# Fitting a Minibinder to an Endolysin

This site on the endolysin poses a problem of mixed chemistry. Charged side chains, exposed backbone and a few greasy patches lie close together across helices, strands and loops. A binder has to replace the water it strips from the polar groups with hydrogen bonds of its own, while fitting the nonpolar surface between them.

The target sequence: MQINSDGISLIKSFEGTRLQAYQDIKGVWTIGTGTTVYPNGQYVKQGDSITQDQATQYLTYDMQRFVNSVNSLVKVTLNQNQFNALVSLVYNIGATAFANSTLLKKLNAGDYQGAKAQFTAWSYSGGQYSKGLNNRRLKEQQLFGA

The starting binder, a 71-residue miniprotein: EELDFDAIGPTLREELADARAEGPEAFEAFIADAADDPGYSSFQREFLRELLRRYRAGGLTFEDLGRRIYR

Every structure and outcome here is a computer prediction, and none has been measured at the bench. Each variant is built from the working design, the best so far, and compared with it. Edited residues always belong to the binder.

## The first helix and the rim

Problem: What comes of tyrosine in place of Glu15, asparagine in place of Pro38 and aspartate in place of Phe43?

Solution: Together they are predicted to diminish binding greatly, and no reliable complex emerges. Glu15 had hydrogen-bonded to the target's Asn135, while Pro38 rested on its Ser125 and Phe43 on its Arg18 and Tyr22. With all three changed, the blame cannot be divided.

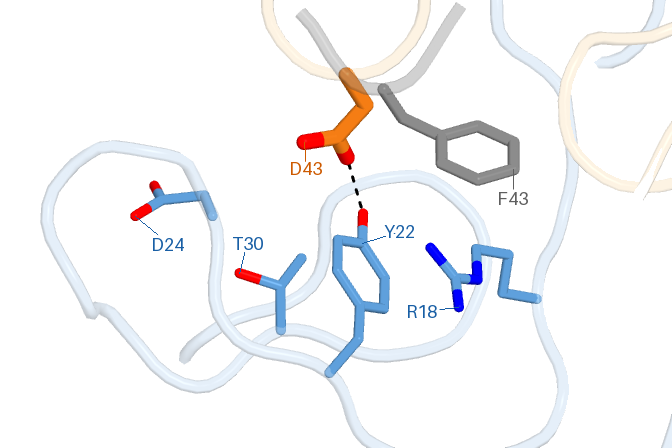
Aspartate in place of Phe43 near target Arg18, Tyr22 and Asp24, with the old side chain gray, the new one orange and target residues blue. Here and below, any dashes link polar atoms that lie close in one sampled model; only those that persist from model to model count as bonds in the text.

Problem: How does phenylalanine fare in place of Thr11, in the first helix?

Solution: Predicted affinity is higher, and this becomes the working design. Threonine hydrogen-bonded to the target's Ser13 and lay against Ser13 and Phe14. The ring gives up those bonds but extends the packing to target Leu10 and Lys139. Covering more nonpolar surface probably outweighs both the lost bonds and a contact that disappears between binder Glu46 and target Ile25.

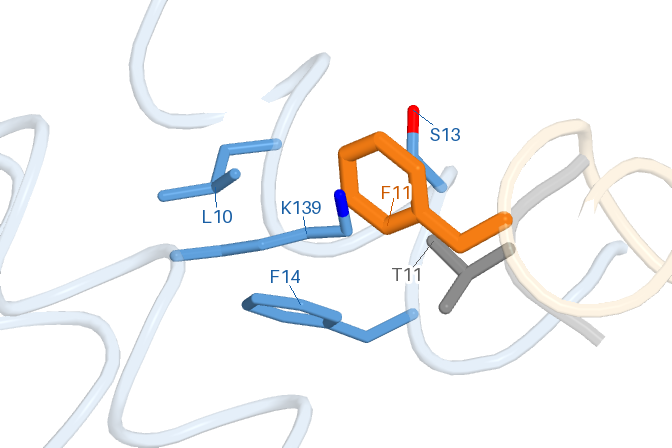
Phenylalanine in place of Thr11, with target Leu10, Ser13, Phe14 and Lys139.

Problem: What about serine in place of Phe11?

Solution: The edit is computed to be unfavorable. Serine still touches the target's Ser13 and Phe14 and hydrogen-bonds to its Asn135, but no longer packs against Leu10 or Lys139. Even a new salt bridge from binder Glu14 to target Lys139 does not appear to compensate, so Phe11 stays.

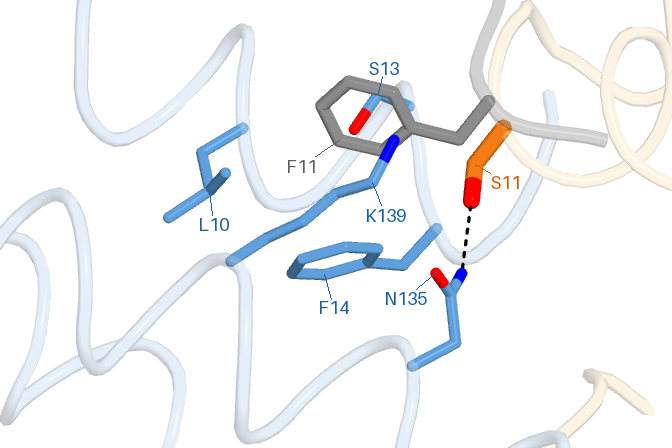
Serine in place of Phe11, with target Leu10, Phe14 and Asn135.

## The third helix and the loop before it

Problem: What does arginine do in place of Ser42?

Solution: Predicted affinity is about the same, and Ser42 is kept. Serine only grazed the target's Asp24 and Ile25. Arginine forms a salt bridge with the first and leans on the second, but also brings its positive charge near target Lys26. Attraction and repulsion may cancel.

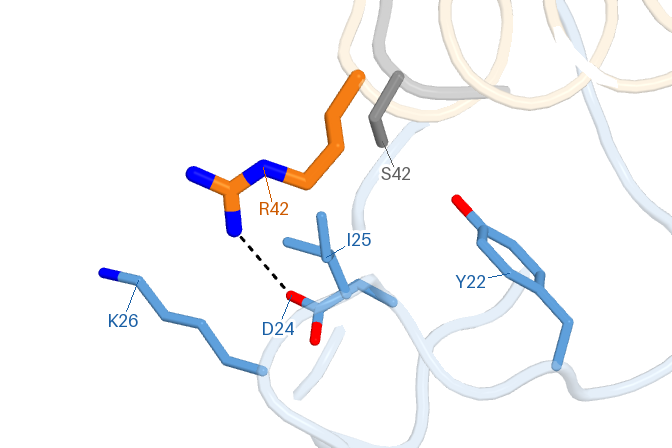
Arginine in place of Ser42, with target Asp24, Ile25 and Lys26.

Problem: How does the loop respond to tyrosine in place of Gly39?

Solution: Predicted affinity is much lower, with no dependable binding arrangement. Glycine sat just within reach of the target's Ser130, Gly132, Leu133 and Arg136. There is probably no room for a ring, and the loop may also need glycine's unusual backbone freedom.

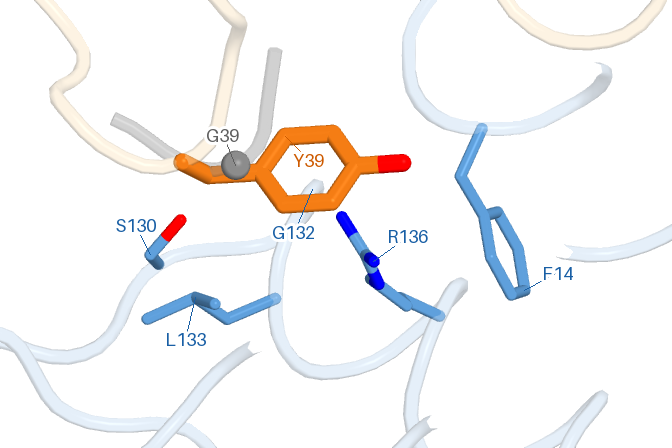
Tyrosine in place of Gly39, with target Ser130, Gly132, Leu133 and Arg136.

## Around the first loop and helix

Problem: What follows from glutamine in place of both Ile8 and Phe11, with isoleucine in place of Arg45?

Solution: The combination is computed to be strongly unfavorable. Gln11 makes a backbone hydrogen bond with target Ser13 but misses Leu10, and binder Ser41 loses its bond to the backbone of target Glu15. Position 8 only brushes the target before and after, and position 45 has no lasting contact. Any of the edits could contribute.

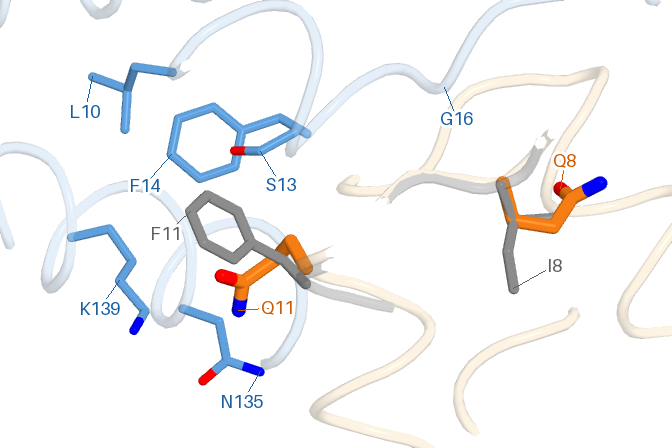
Glutamine in place of Phe11 and Ile8, with target Leu10, Ser13, Phe14 and Gly16.

Problem: What happens with asparagine in place of Gly9, isoleucine in place of Glu14 and phenylalanine in place of Tyr40?

Solution: These edits are predicted to diminish binding sharply, leaving no trustworthy complex to inspect. Gly9 had skimmed the target's Ser13 and Gly16, Tyr40 lay on its Gly132, and Glu14 had no stable partner. Crowding at position 9 is one possible cause.

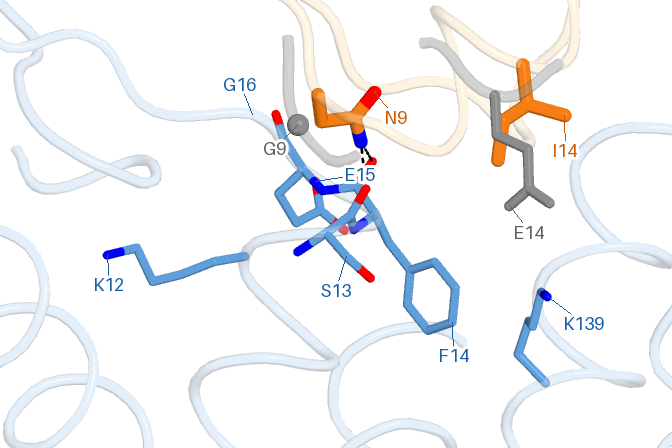
Asparagine in place of Gly9 and isoleucine in place of Glu14, with target Ser13, Gly16 and Lys139.

Problem: And tyrosine in place of Ala7, proline in place of Glu15 and alanine in place of Asp37?

Solution: Predicted affinity is far lower, and the binder's placement is uncertain. Ala7 had paired backbones with target Thr17. The edits remove the carboxylates that bonded Glu15 to target Asn135, and Asp37 to target Ser130 and the backbone of Lys131 and Gly132. Proline may also disrupt the helix, though no cause is isolated.

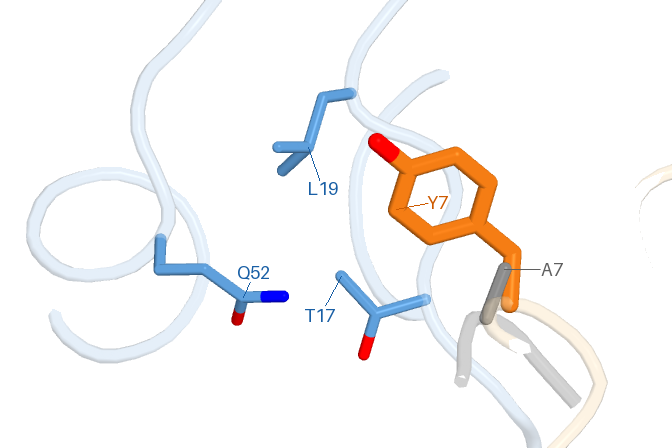
Tyrosine in place of Ala7, with target Thr17, Leu19 and Gln52.

## The periphery and the central contacts

Problem: What is the effect of tryptophan in place of Glu2, asparagine in place of Asp36 and glutamate in place of Asp64?

Solution: The trio is predicted to boost binding, and all three edits enter the working design. None of these positions holds a steady contact with the target before or after, so the contacts do not explain the gain.

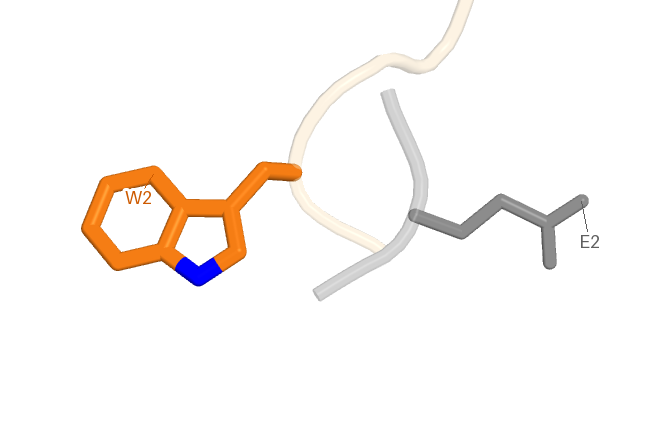
Tryptophan in place of Glu2, with the old binder overlaid on the new pose and no target residue near enough to draw.

Problem: How does alanine do in place of Phe11?

Solution: Predicted affinity is lower. Its methyl group loses the target's Leu10 and hardly reaches Ser13, Phe14 or Lys139, presumably leaving the patch uncovered. Binder Trp2 settles onto target Arg18 and Tyr22 in this variant, but the edit is not kept.

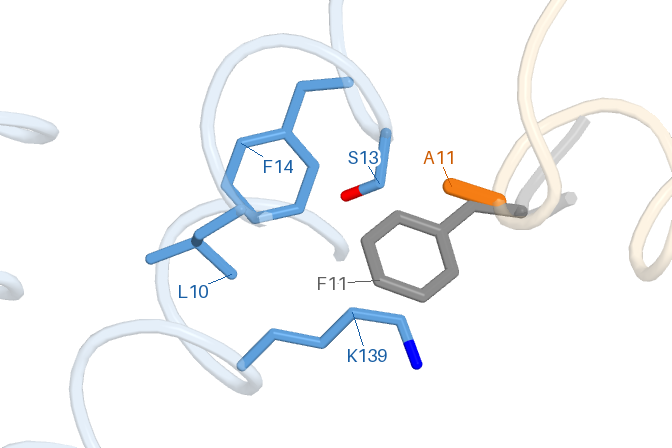
Alanine in place of Phe11, with target Leu10, Ser13, Phe14 and Lys139.

Problem: What results from histidine in place of Ala7, arginine in place of Pro38 and phenylalanine in place of Gln44?

Solution: The set is computed to be highly unfavorable. His7 keeps the backbone bond to target Thr17 and reaches Arg18, but Arg38 loses proline's fit against target Ser125 and Ser130. Phe44 retains neither glutamine's bond to the backbone of target Phe14 nor its packing on Glu15. Binder Ser41 and Phe11 shed contacts too, suggesting a broad loosening.

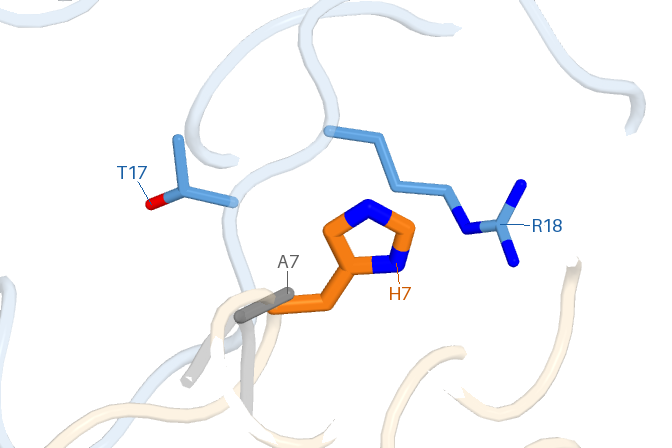
Histidine in place of Ala7, with target Thr17 and Arg18.

## The target's strands

Problem: What does leucine bring in place of Glu46, in the third helix?

Solution: This edit is computed to be favorable and joins the working design. Glutamate scarcely touched the target's Ile25, whereas leucine nestles against Tyr22, Asp24 and Ile25. It likely suits their nonpolar surfaces while removing a negative charge near Asp24. Binder Ser42 also gains a hydrogen bond to the Ile25 backbone, and Trp2 packs against target Arg18 and Tyr22.

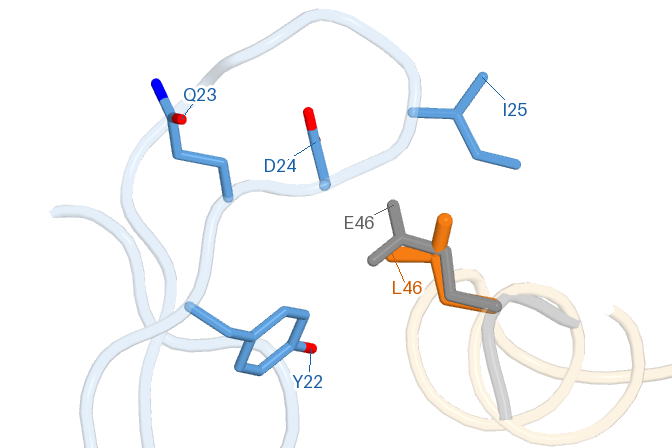
Leucine in place of Glu46, with target Tyr22, Gln23, Asp24 and Ile25.

## The binder's amino-terminal region

Problem: How does methionine compare in place of Phe11?

Solution: It is predicted to diminish binding, so Phe11 remains. Methionine keeps target Phe14 and adds a backbone bond to Ser13, but turns from Leu10 and Lys139 toward Asn135 and Arg136. Being greasy seems insufficient without the ring's shape.

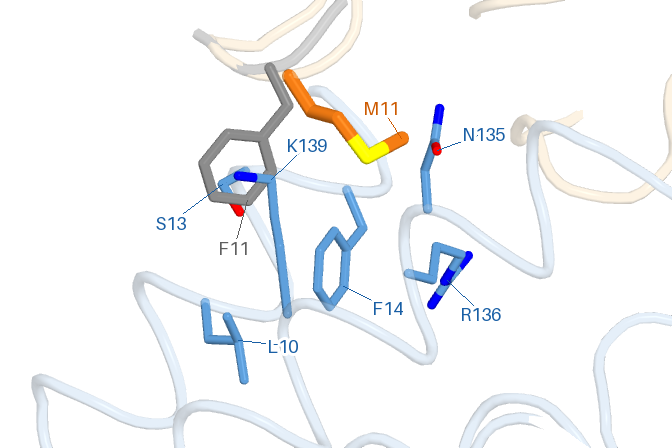
Methionine in place of Phe11, with target Leu10, Phe14, Asn135 and Arg136.

Problem: What changes with glycine in place of Ile8?

Solution: Predicted affinity is much lower. Isoleucine had only glancing contact with the target's Ser13 and Gly16. Glycine keeps the latter, and binder Trp2 slips off target Arg18. These small changes hardly explain so large a drop, so Ile8 may support the binder's own loop.

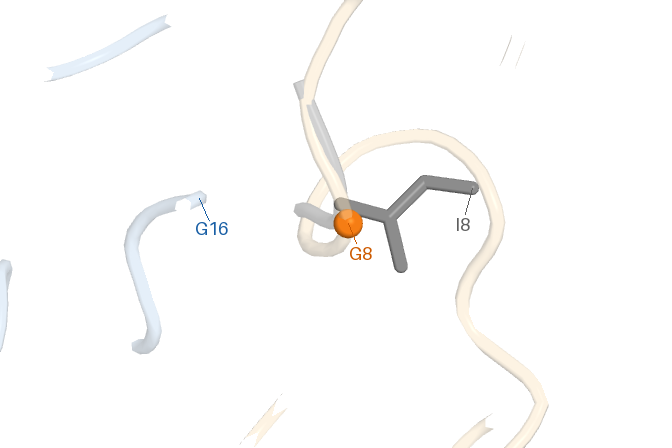
Glycine in place of Ile8, with target Gly16.

Problem: What about tyrosine in place of Ala7, glutamine in place of Ile8 and threonine in place of Pro10?

Solution: Binding is predicted to diminish greatly. Tyr7 preserves the backbone bond to target Thr17 and reaches Leu19, and Gln8 stays at the fringe. Thr10 loses proline's close fit on target Ser13. The loop's shape may suffer, but the edits cannot be judged separately.

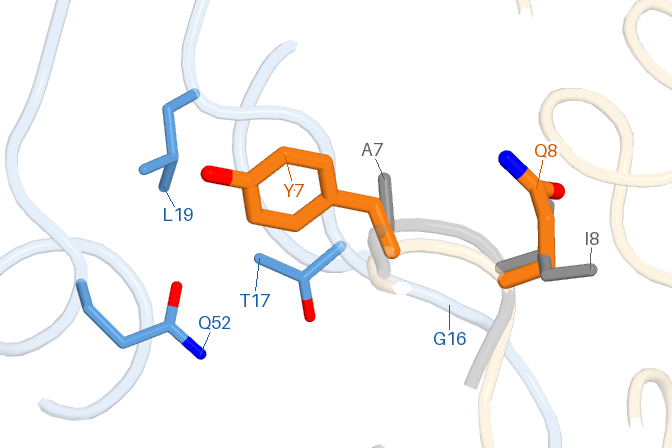
Tyrosine in place of Ala7 and glutamine in place of Ile8, with target Gly16, Thr17 and Leu19.

Problem: What does asparagine do in place of Asp4?

Solution: Predicted affinity is essentially unchanged, and Asp4 stays. Neither side chain in this loop engages the target consistently, so the charge seems to matter little.

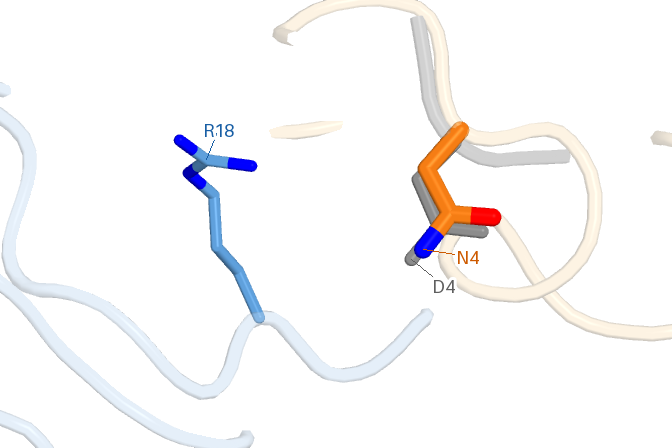
Asparagine in place of Asp4, with target Arg18.

## What this target wants

The best design carries Trp2, Phe11, Asn36, Leu46 and Glu64. Its predicted affinity is far higher than the starting binder's, and its interface is modelled with confidence.

Its sequence: EWLDFDAIGPFLREELADARAEGPEAFEAFIADAANDPGYSSFQRLFLRELLRRYRAGGLTFEELGRRIYR

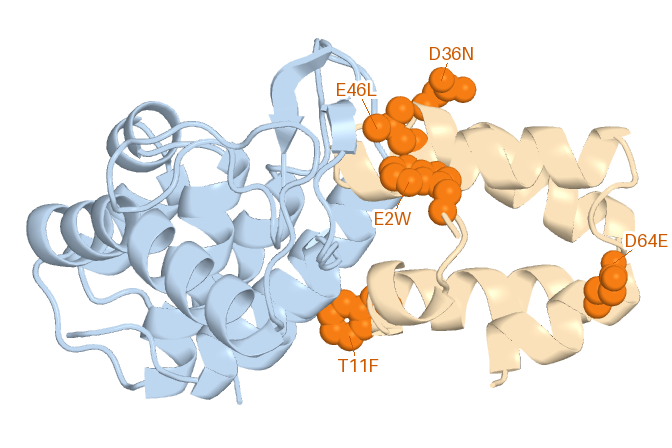
The final complex, with the target pale blue, the binder pale orange and side chains that differ from the start as orange spheres.

The predictions favor two well-fitted nonpolar side chains. One is phenylalanine at binder position 11, the only residue tried there that spans the target's Leu10, Ser13, Phe14 and Lys139. The other is leucine at 46, against target Tyr22, Asp24 and Ile25. Binder Phe43 and Trp2 add rings against target Arg18 and Tyr22, though neither was tested alone.

Around these, the favored design keeps its hydrogen bonds: Glu15 to target Asn135, Asp37 to the target's Ser130 loop, and Ala7, Ser41, Ser42 and Gln44 to exposed target backbone. Pro10, Pro38 and Tyr40 supply further packing. These roles rest on the modelled structure and mostly on grouped edits, so they are less certain.

The predictions argue against a bulky ring at 39, glycine at 8, and small, polar or flexible substitutes at 11. They also show no gain from a salt bridge at 42 that brings a like charge close to target Lys26.